How does a small protein grip a surface that offers the exposed edge of a β-sheet, a few aromatic rings and a crowd of acidic side chains? Such a site is comfortable in water, so a binder must make up for the hydrogen bonds it displaces. Here the site belongs to Immunity protein 22 from Listeria, and the binder is a 64-residue minibinder. Every structure and binding outcome that follows is computed rather than measured.

Target sequence: MIAGSYVSLWFGNFEENNFNVYFEIKYTEDGDSAPSLFEKDFALGYYDRDLVEKFWSDDNSEDIEILLEDFSYDNQLIDHFRSVTIDEPYNTVMLIYDYKYEGKTKISDYKSNKIRFIGTVTYVQE

Starting design: QREPIRVSARPRRGADPRAVTAIIRRDGRQIELSSPDHVRAFYERHKDELAPAERAILLAVIAN

Modelled complex:
Amino acid sequence: MIAGSYVSLWFGNFEENNFNVYFEIKYTEDGDSAPSLFEKDFALGYYDRDLVEKFWSDDNSEDIEILLEDFSYDNQLIDHFRSVTIDEPYNTVMLIYDYKYEGKTKISDYKSNKIRFIGTVTYVQE
Amino acid sequence: QREPIRVSARPRRGADPRAVTAIIRRDGRQIELSSPDHVRAFYERHKDELAPAERAILLAVIAN
Repeated sequence: MIAGSYVSLWFGNFEENNFNVYFEIKYTEDGDSAPSLFEKDFALGYYDRDLVEKFWSDDNSEDIEILLEDFSYDNQLIDHFRSVTIDEPYNTVMLIYDYKYEGKTKISDYKSNKIRFIGTVTYVQE
Repeated sequence: QREPIRVSARPRRGADPRAVTAIIRRDGRQIELSSPDHVRAFYERHKDELAPAERAILLAVIAN
């Protein structure tokens, strides 16, 4: 089995249009890209953009199982994050697989919508 | 009881032409999956409740 890889997790609260704008990566005709607002706010450095999974809902939830349902390796993620205290409901999830966030920014906002870095855990690819 | 799963796919602009995001909607929820391996795992978990058109979309993303 491969040794564990990292997954970094953010939760947020976004209106749908702001969610779409905040995470949008715009590419030029030459294939270059401008960073998303998310990438700028957290100064992410390099990560594999193919290994991103995102969630948005019109309802908020404090339930880790609801927030992480149907993401890749969701049973492992739920088990790892079940012990994290969630004191407010969220409607937005951002996951980057094979990436360990080590930036200093833990909370950011966009037009009063907020996003928070929750943590990084390991998972086992199979 | 639950709404049917709706799937669409969108290529990322200016990126590798094979780079495709699967967008999955149900019950007011939207999940975006960008890796073919992750889309394959989602497909295998849900294929019995996917309509034929939705299965075809996910299988096309997986084949990229």

The binder lays its third strand along the target's sheet, with a helix and several loops alongside. Each design is made from, and compared with, the best one so far, called the template. Substitutions always refer to the binder.

## Design 1: R29Y

Would R29Y help or hurt the interaction with the target? Hurt, the prediction says. On the binder's third strand, R29 lies against target F55, hydrogen-bonds to the I66 backbone and forms a salt bridge with E69. With tyrosine, no reliable bound arrangement emerges, perhaps because a neutral ring cannot replace the charge pairing.

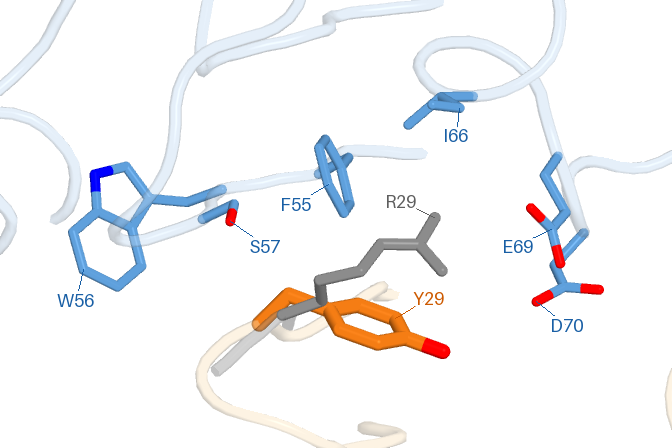
R29Y near target F55, I66 and E69, with the old side chain gray, the new one orange and target residues blue. The close-ups each come from a single predicted structure, whose polar contacts are dashed; the description keeps to bonds found in a majority of the models.

## Design 2: G14H and R45M

After G14H and R45M, does the binder hold the target more or less avidly? Less avidly, as modelled. Loop residue G14 grazes target Y27, T28 and G31, while helix residue R45 hydrogen-bonds to the backbone of target D70. Methionine's side chain cannot donate that bond, but the new complex is uncertain and either substitution could be responsible.

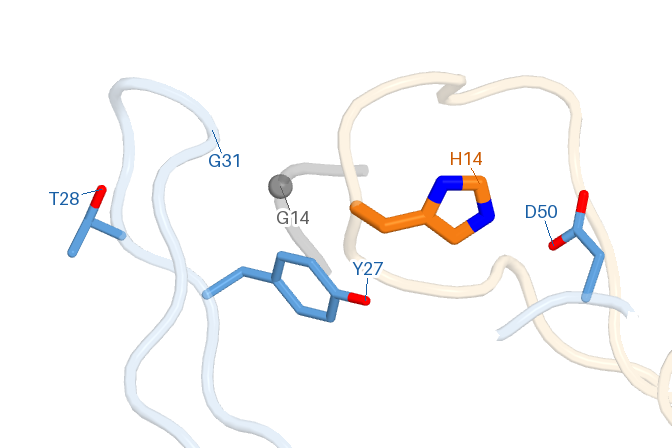
G14H laid onto the earlier pose, near target Y27, T28, G31 and D50.

## Design 3: E32D and H38V

Please excuse the basic question, but what do E32D and H38V do to affinity? They are predicted to reduce it. Strand residue E32 pairs with target K54 through both backbone and charge; helix residue H38 hydrogen-bonds to target E53 and S72 and touches Y97. The design finds no dependable placement. Aspartate's shorter reach, valine's lack of polar groups, or both may be the cause.

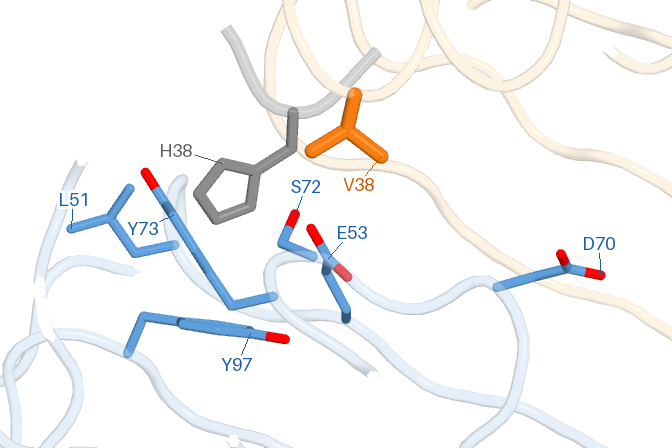
H38V among target E53, S72, Y73 and Y97.

## Design 4: S34L

Would S34L help or hurt? It is expected to hurt. S34, in the loop after the binder's third strand, rests against target D50. With leucine the binding mode becomes doubtful, suggesting that a greasy side chain sits poorly beside this carboxylate. The starting design remains the template.

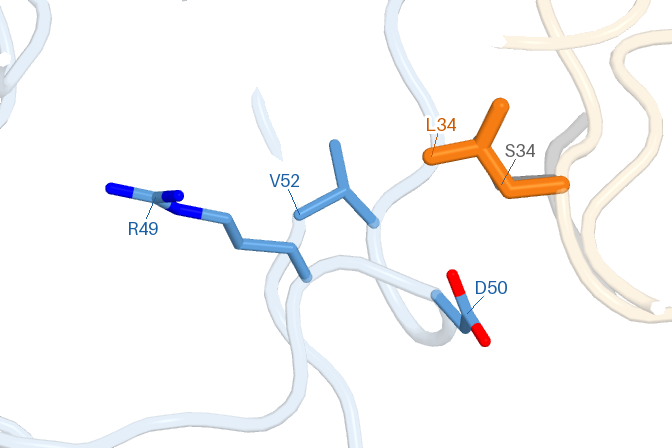
S34L beside target R49, D50 and V52.

## Design 5: R13N

After R13N, is binding more or less avid? Far more avid, the prediction suggests. This loop position leans on target Y27 both before and after, so the contacts do not explain the gain from a shorter, neutral side chain. The template now carries R13N.

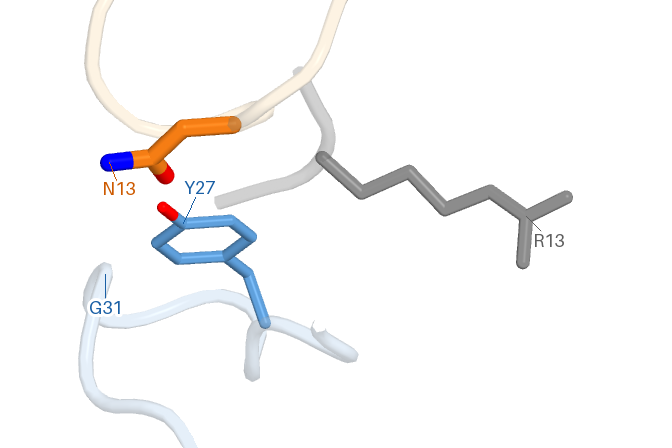
R13N beside target Y27 and G31.

## Design 6: R29L and S34H

What do R29L and S34H do to affinity? They reduce predicted affinity sharply. Leucine cannot reproduce the polar links from R29 to target I66 and E69. Histidine adds bulk where S34 touches target D50 and, in this template, hydrogen-bonds to the V52 backbone. No trustworthy complex results, and the effects cannot be separated.

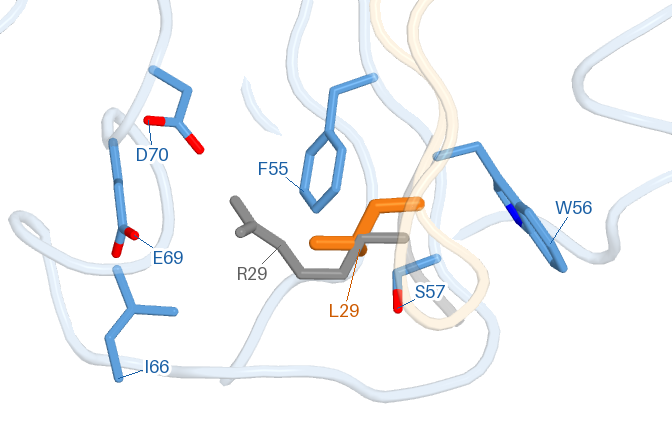
R29L near target F55, I66 and E69.

## Design 7: L33R

Would L33R help or hurt the interaction? Hurt, as computed. Strand residue L33 lies against target E53. Arginine keeps that contact, adding a salt bridge to E53 and a hydrogen bond to the D70 backbone. Elsewhere, though, binder R29 trades its salt bridge with target E69 for a bond to that residue's backbone, S34 loses its bond to target V52, and F42 leaves target D70. The local gain seems to be paid for across the interface.

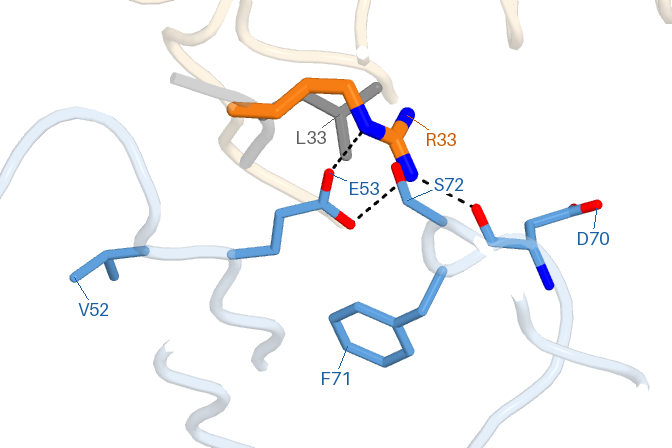
L33R near target V52, E53 and D70.

## Design 8: S34N

After S34N, does the binder hold on more or less avidly? More avidly, in the model. Serine touches target D50 and bonds to the V52 backbone. Asparagine nestles against both, pairs backbone to backbone with V52 and hydrogen-bonds to the backbone of target R49. Its amide probably supplies extra reach while staying polar. S34N joins R13N in the template.

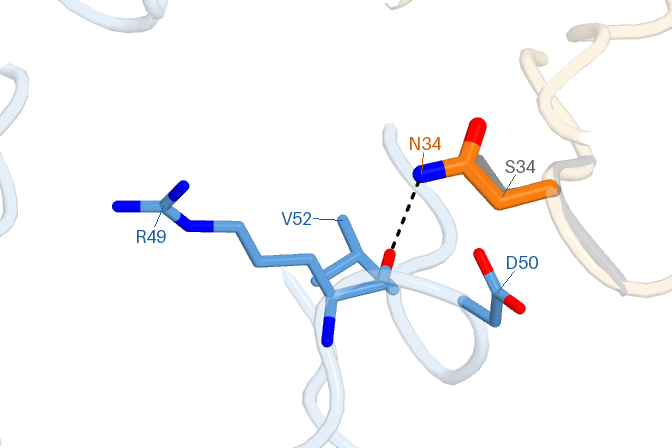
S34N beside target R49, D50 and V52.

## Design 9: E32L

Forgive a simple question, but what does E32L do to affinity? The prediction lowers it. Leucine preserves the backbone pairing and packing with target K54 and adds contact with F19, but gives up the K54 salt bridge. Binder Q30 and H38 gain packing on target W56 and E53 respectively, while I31 loses target F55. The charge pair appears to be worth more than the added packing.

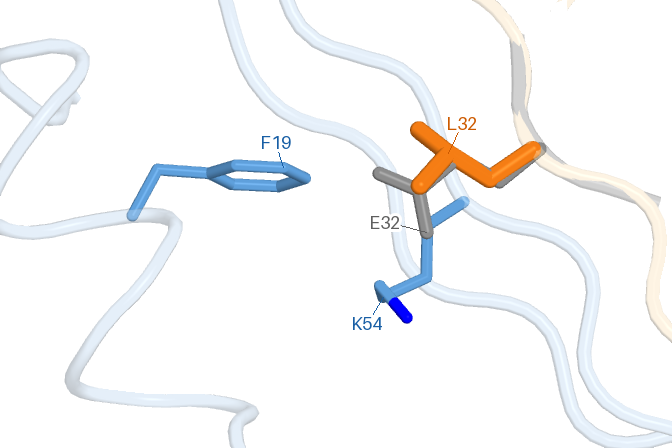
E32L beside target F19 and K54.

## Design 10: I31L and F42Y

Would I31L with F42Y help or hurt? Help, by prediction. On the strand, L31 retains isoleucine's contact with target D70 and F71 but not F55. On the helix, Y42 rests on target D70 as phenylalanine does. Binder R10 also ends up near the like-charged target K54. None of this accounts for the gain, and neither substitution can take the credit alone. Both enter the template.

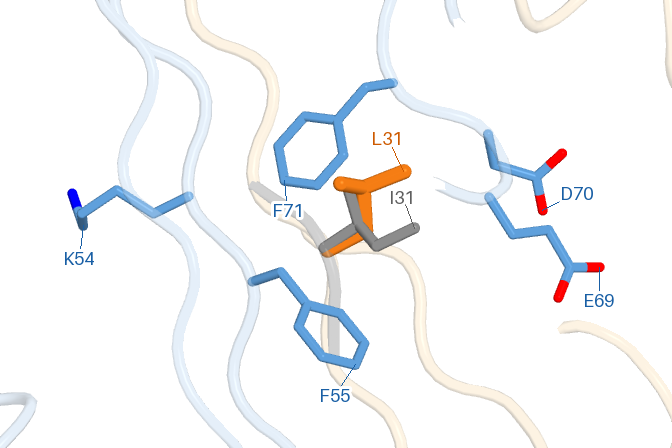
I31L near target F55, D70 and F71.

## Design 11: R2K and G28R

After R2K and G28R, is binding more or less avid? Far less avid, as modelled. In the binder's loops, R2 forms a salt bridge with target E69, and G28 pairs its backbone with target D58. The design cannot be placed with confidence. Lysine keeps the charge with less reach, and arginine may strain a turn that suits glycine; either could matter.

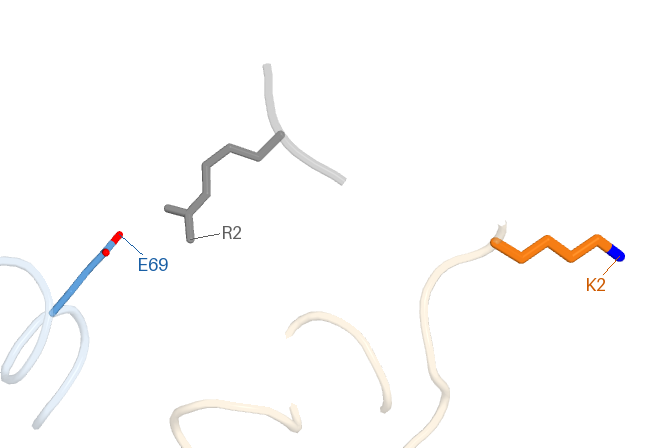
R2K laid onto the earlier pose, beside target E69.

## Design 12: N13L

What does N13L do to affinity for the target? It is predicted to reduce it. Asparagine sits against target Y27, whereas leucine only skims it, and binder N34 loses its packing with target V52. Since asparagine also outranks arginine here, a compact polar group may fit best, even beside an aromatic ring.

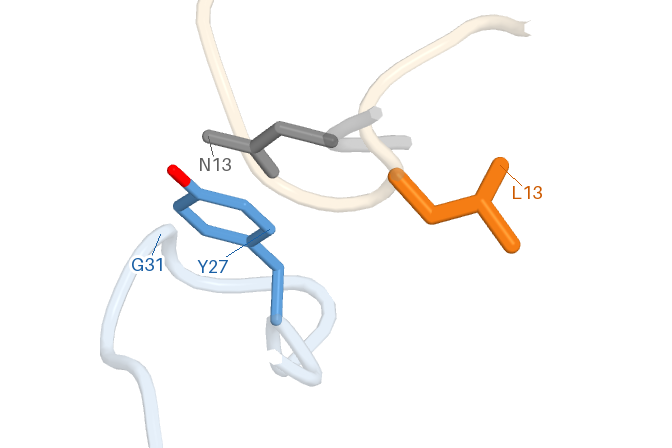
N13L beside target Y27 and G31.

## Design 13: H46Y

Would H46Y help or hurt? Neither, really, in the prediction. At this helix position, tyrosine keeps histidine's hydrogen bond to target D70 and adds packing. Binder R45 swaps its bond to the D70 backbone for salt bridges with target D70 and D74, while H38 loses its bond to target S72. These changes may cancel out, and the template keeps H46.

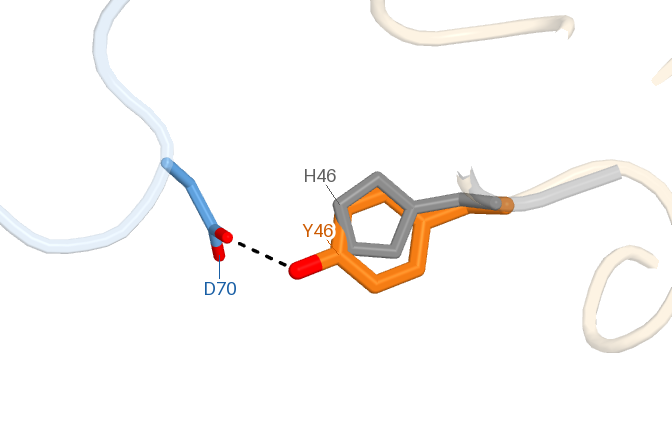
H46Y beside target D70.

## Design 14: L33K

After L33K, does the binder hold the target more or less avidly? Far less avidly, the computation suggests. Leucine's neighbour, target E53, looks like a natural partner for lysine, yet no convincing complex forms. Together with L33R, this implies that a long, positive side chain suits this strand position less well than a nonpolar one.

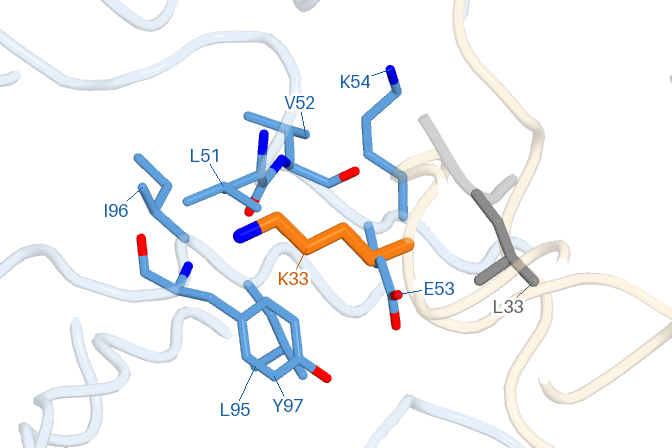
L33K laid onto the earlier pose, near target L51, E53, L95 and Y97.

## Design 15: H46N

Another basic question: what does H46N do to affinity? It leaves predicted affinity about where it is. Histidine's hydrogen bond to target D70 gives way to a glancing contact, which suggests that the bond contributes little. The template is unchanged.

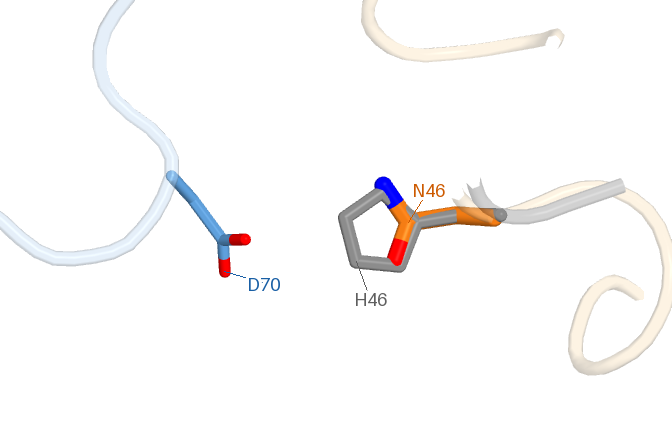
H46N beside target D70.

## Design 16: N34I

Would N34I help or hurt the interaction? It is expected to hurt. Isoleucine still touches target D50 but loses the bond to the R49 backbone and the packing with V52. As with leucine here, a hydrocarbon side chain seems a poor match for exposed polar groups.

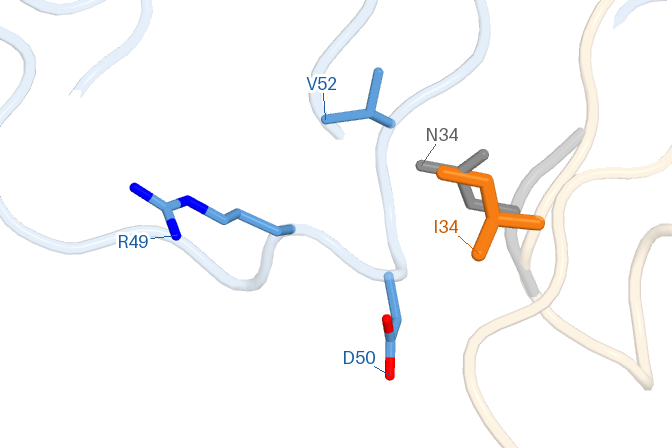
N34I beside target R49, D50 and V52.

## Design 17: G28M and R29H

After G28M and R29H, is binding more or less avid? Much less avid, as predicted, with no credible bound arrangement. Methionine may disturb the turn where G28 meets the backbone of target D58. Histidine, shorter and mostly neutral, is unlikely to span target F55, I66 and E69 as arginine does. Their separate costs are unknown.

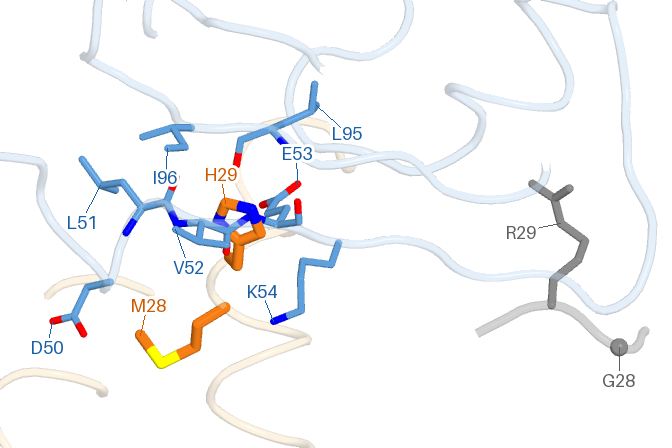
R29H and G28M laid onto the earlier pose, with target D50 through K54, L95 and I96.

## Design 18: H46G

What does H46G do to affinity? In the model, it leaves it essentially alone. The hydrogen bond to target D70 disappears, and glycine makes no lasting contact. As tyrosine and asparagine fare similarly, this side chain appears dispensable. The template keeps histidine.

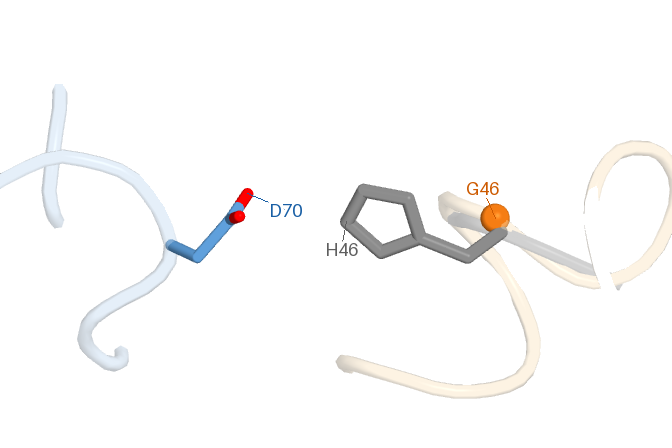
H46G beside target D70.

## What the target asks of a binder

The best overall is design 10, carrying R13N, I31L, S34N and F42Y. It is predicted to bind far better than the start, with a confidently modelled interface.

Final sequence: QREPIRVSARPRNGADPRAVTAIIRRDGRQLELNSPDHVRAYYERHKDELAPAERAILLAVIAN

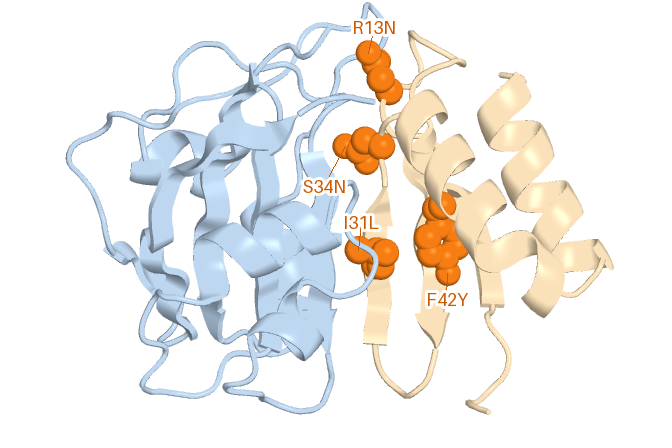
The final complex, with the target pale blue, the binder pale orange and side chains that differ from the start as orange spheres.

The predictions favor a binder that extends the target's sheet, with the backbones of G28, Q30, E32 and S35 meeting target D58, W56, K54 and D50 respectively. Along that stretch they prefer arginine at 29 for target F55 and E69, glutamate at 32 for target K54, and leucine at 33. In the loops they favor asparagine at 13, beside target Y27, and at 34, where it reaches the target's backbone.

Binder L31 and Y42 are favored as a pair around target D70. G28, H38 and R45 are prudent to keep, although each is replaced only alongside another substitution, whereas position 46 tolerates very different residues. The predictions argue against branched hydrophobic side chains at 13, 32 and 34, against losing arginine at 29, and against a positive charge at 33, however inviting the neighbouring acid looks.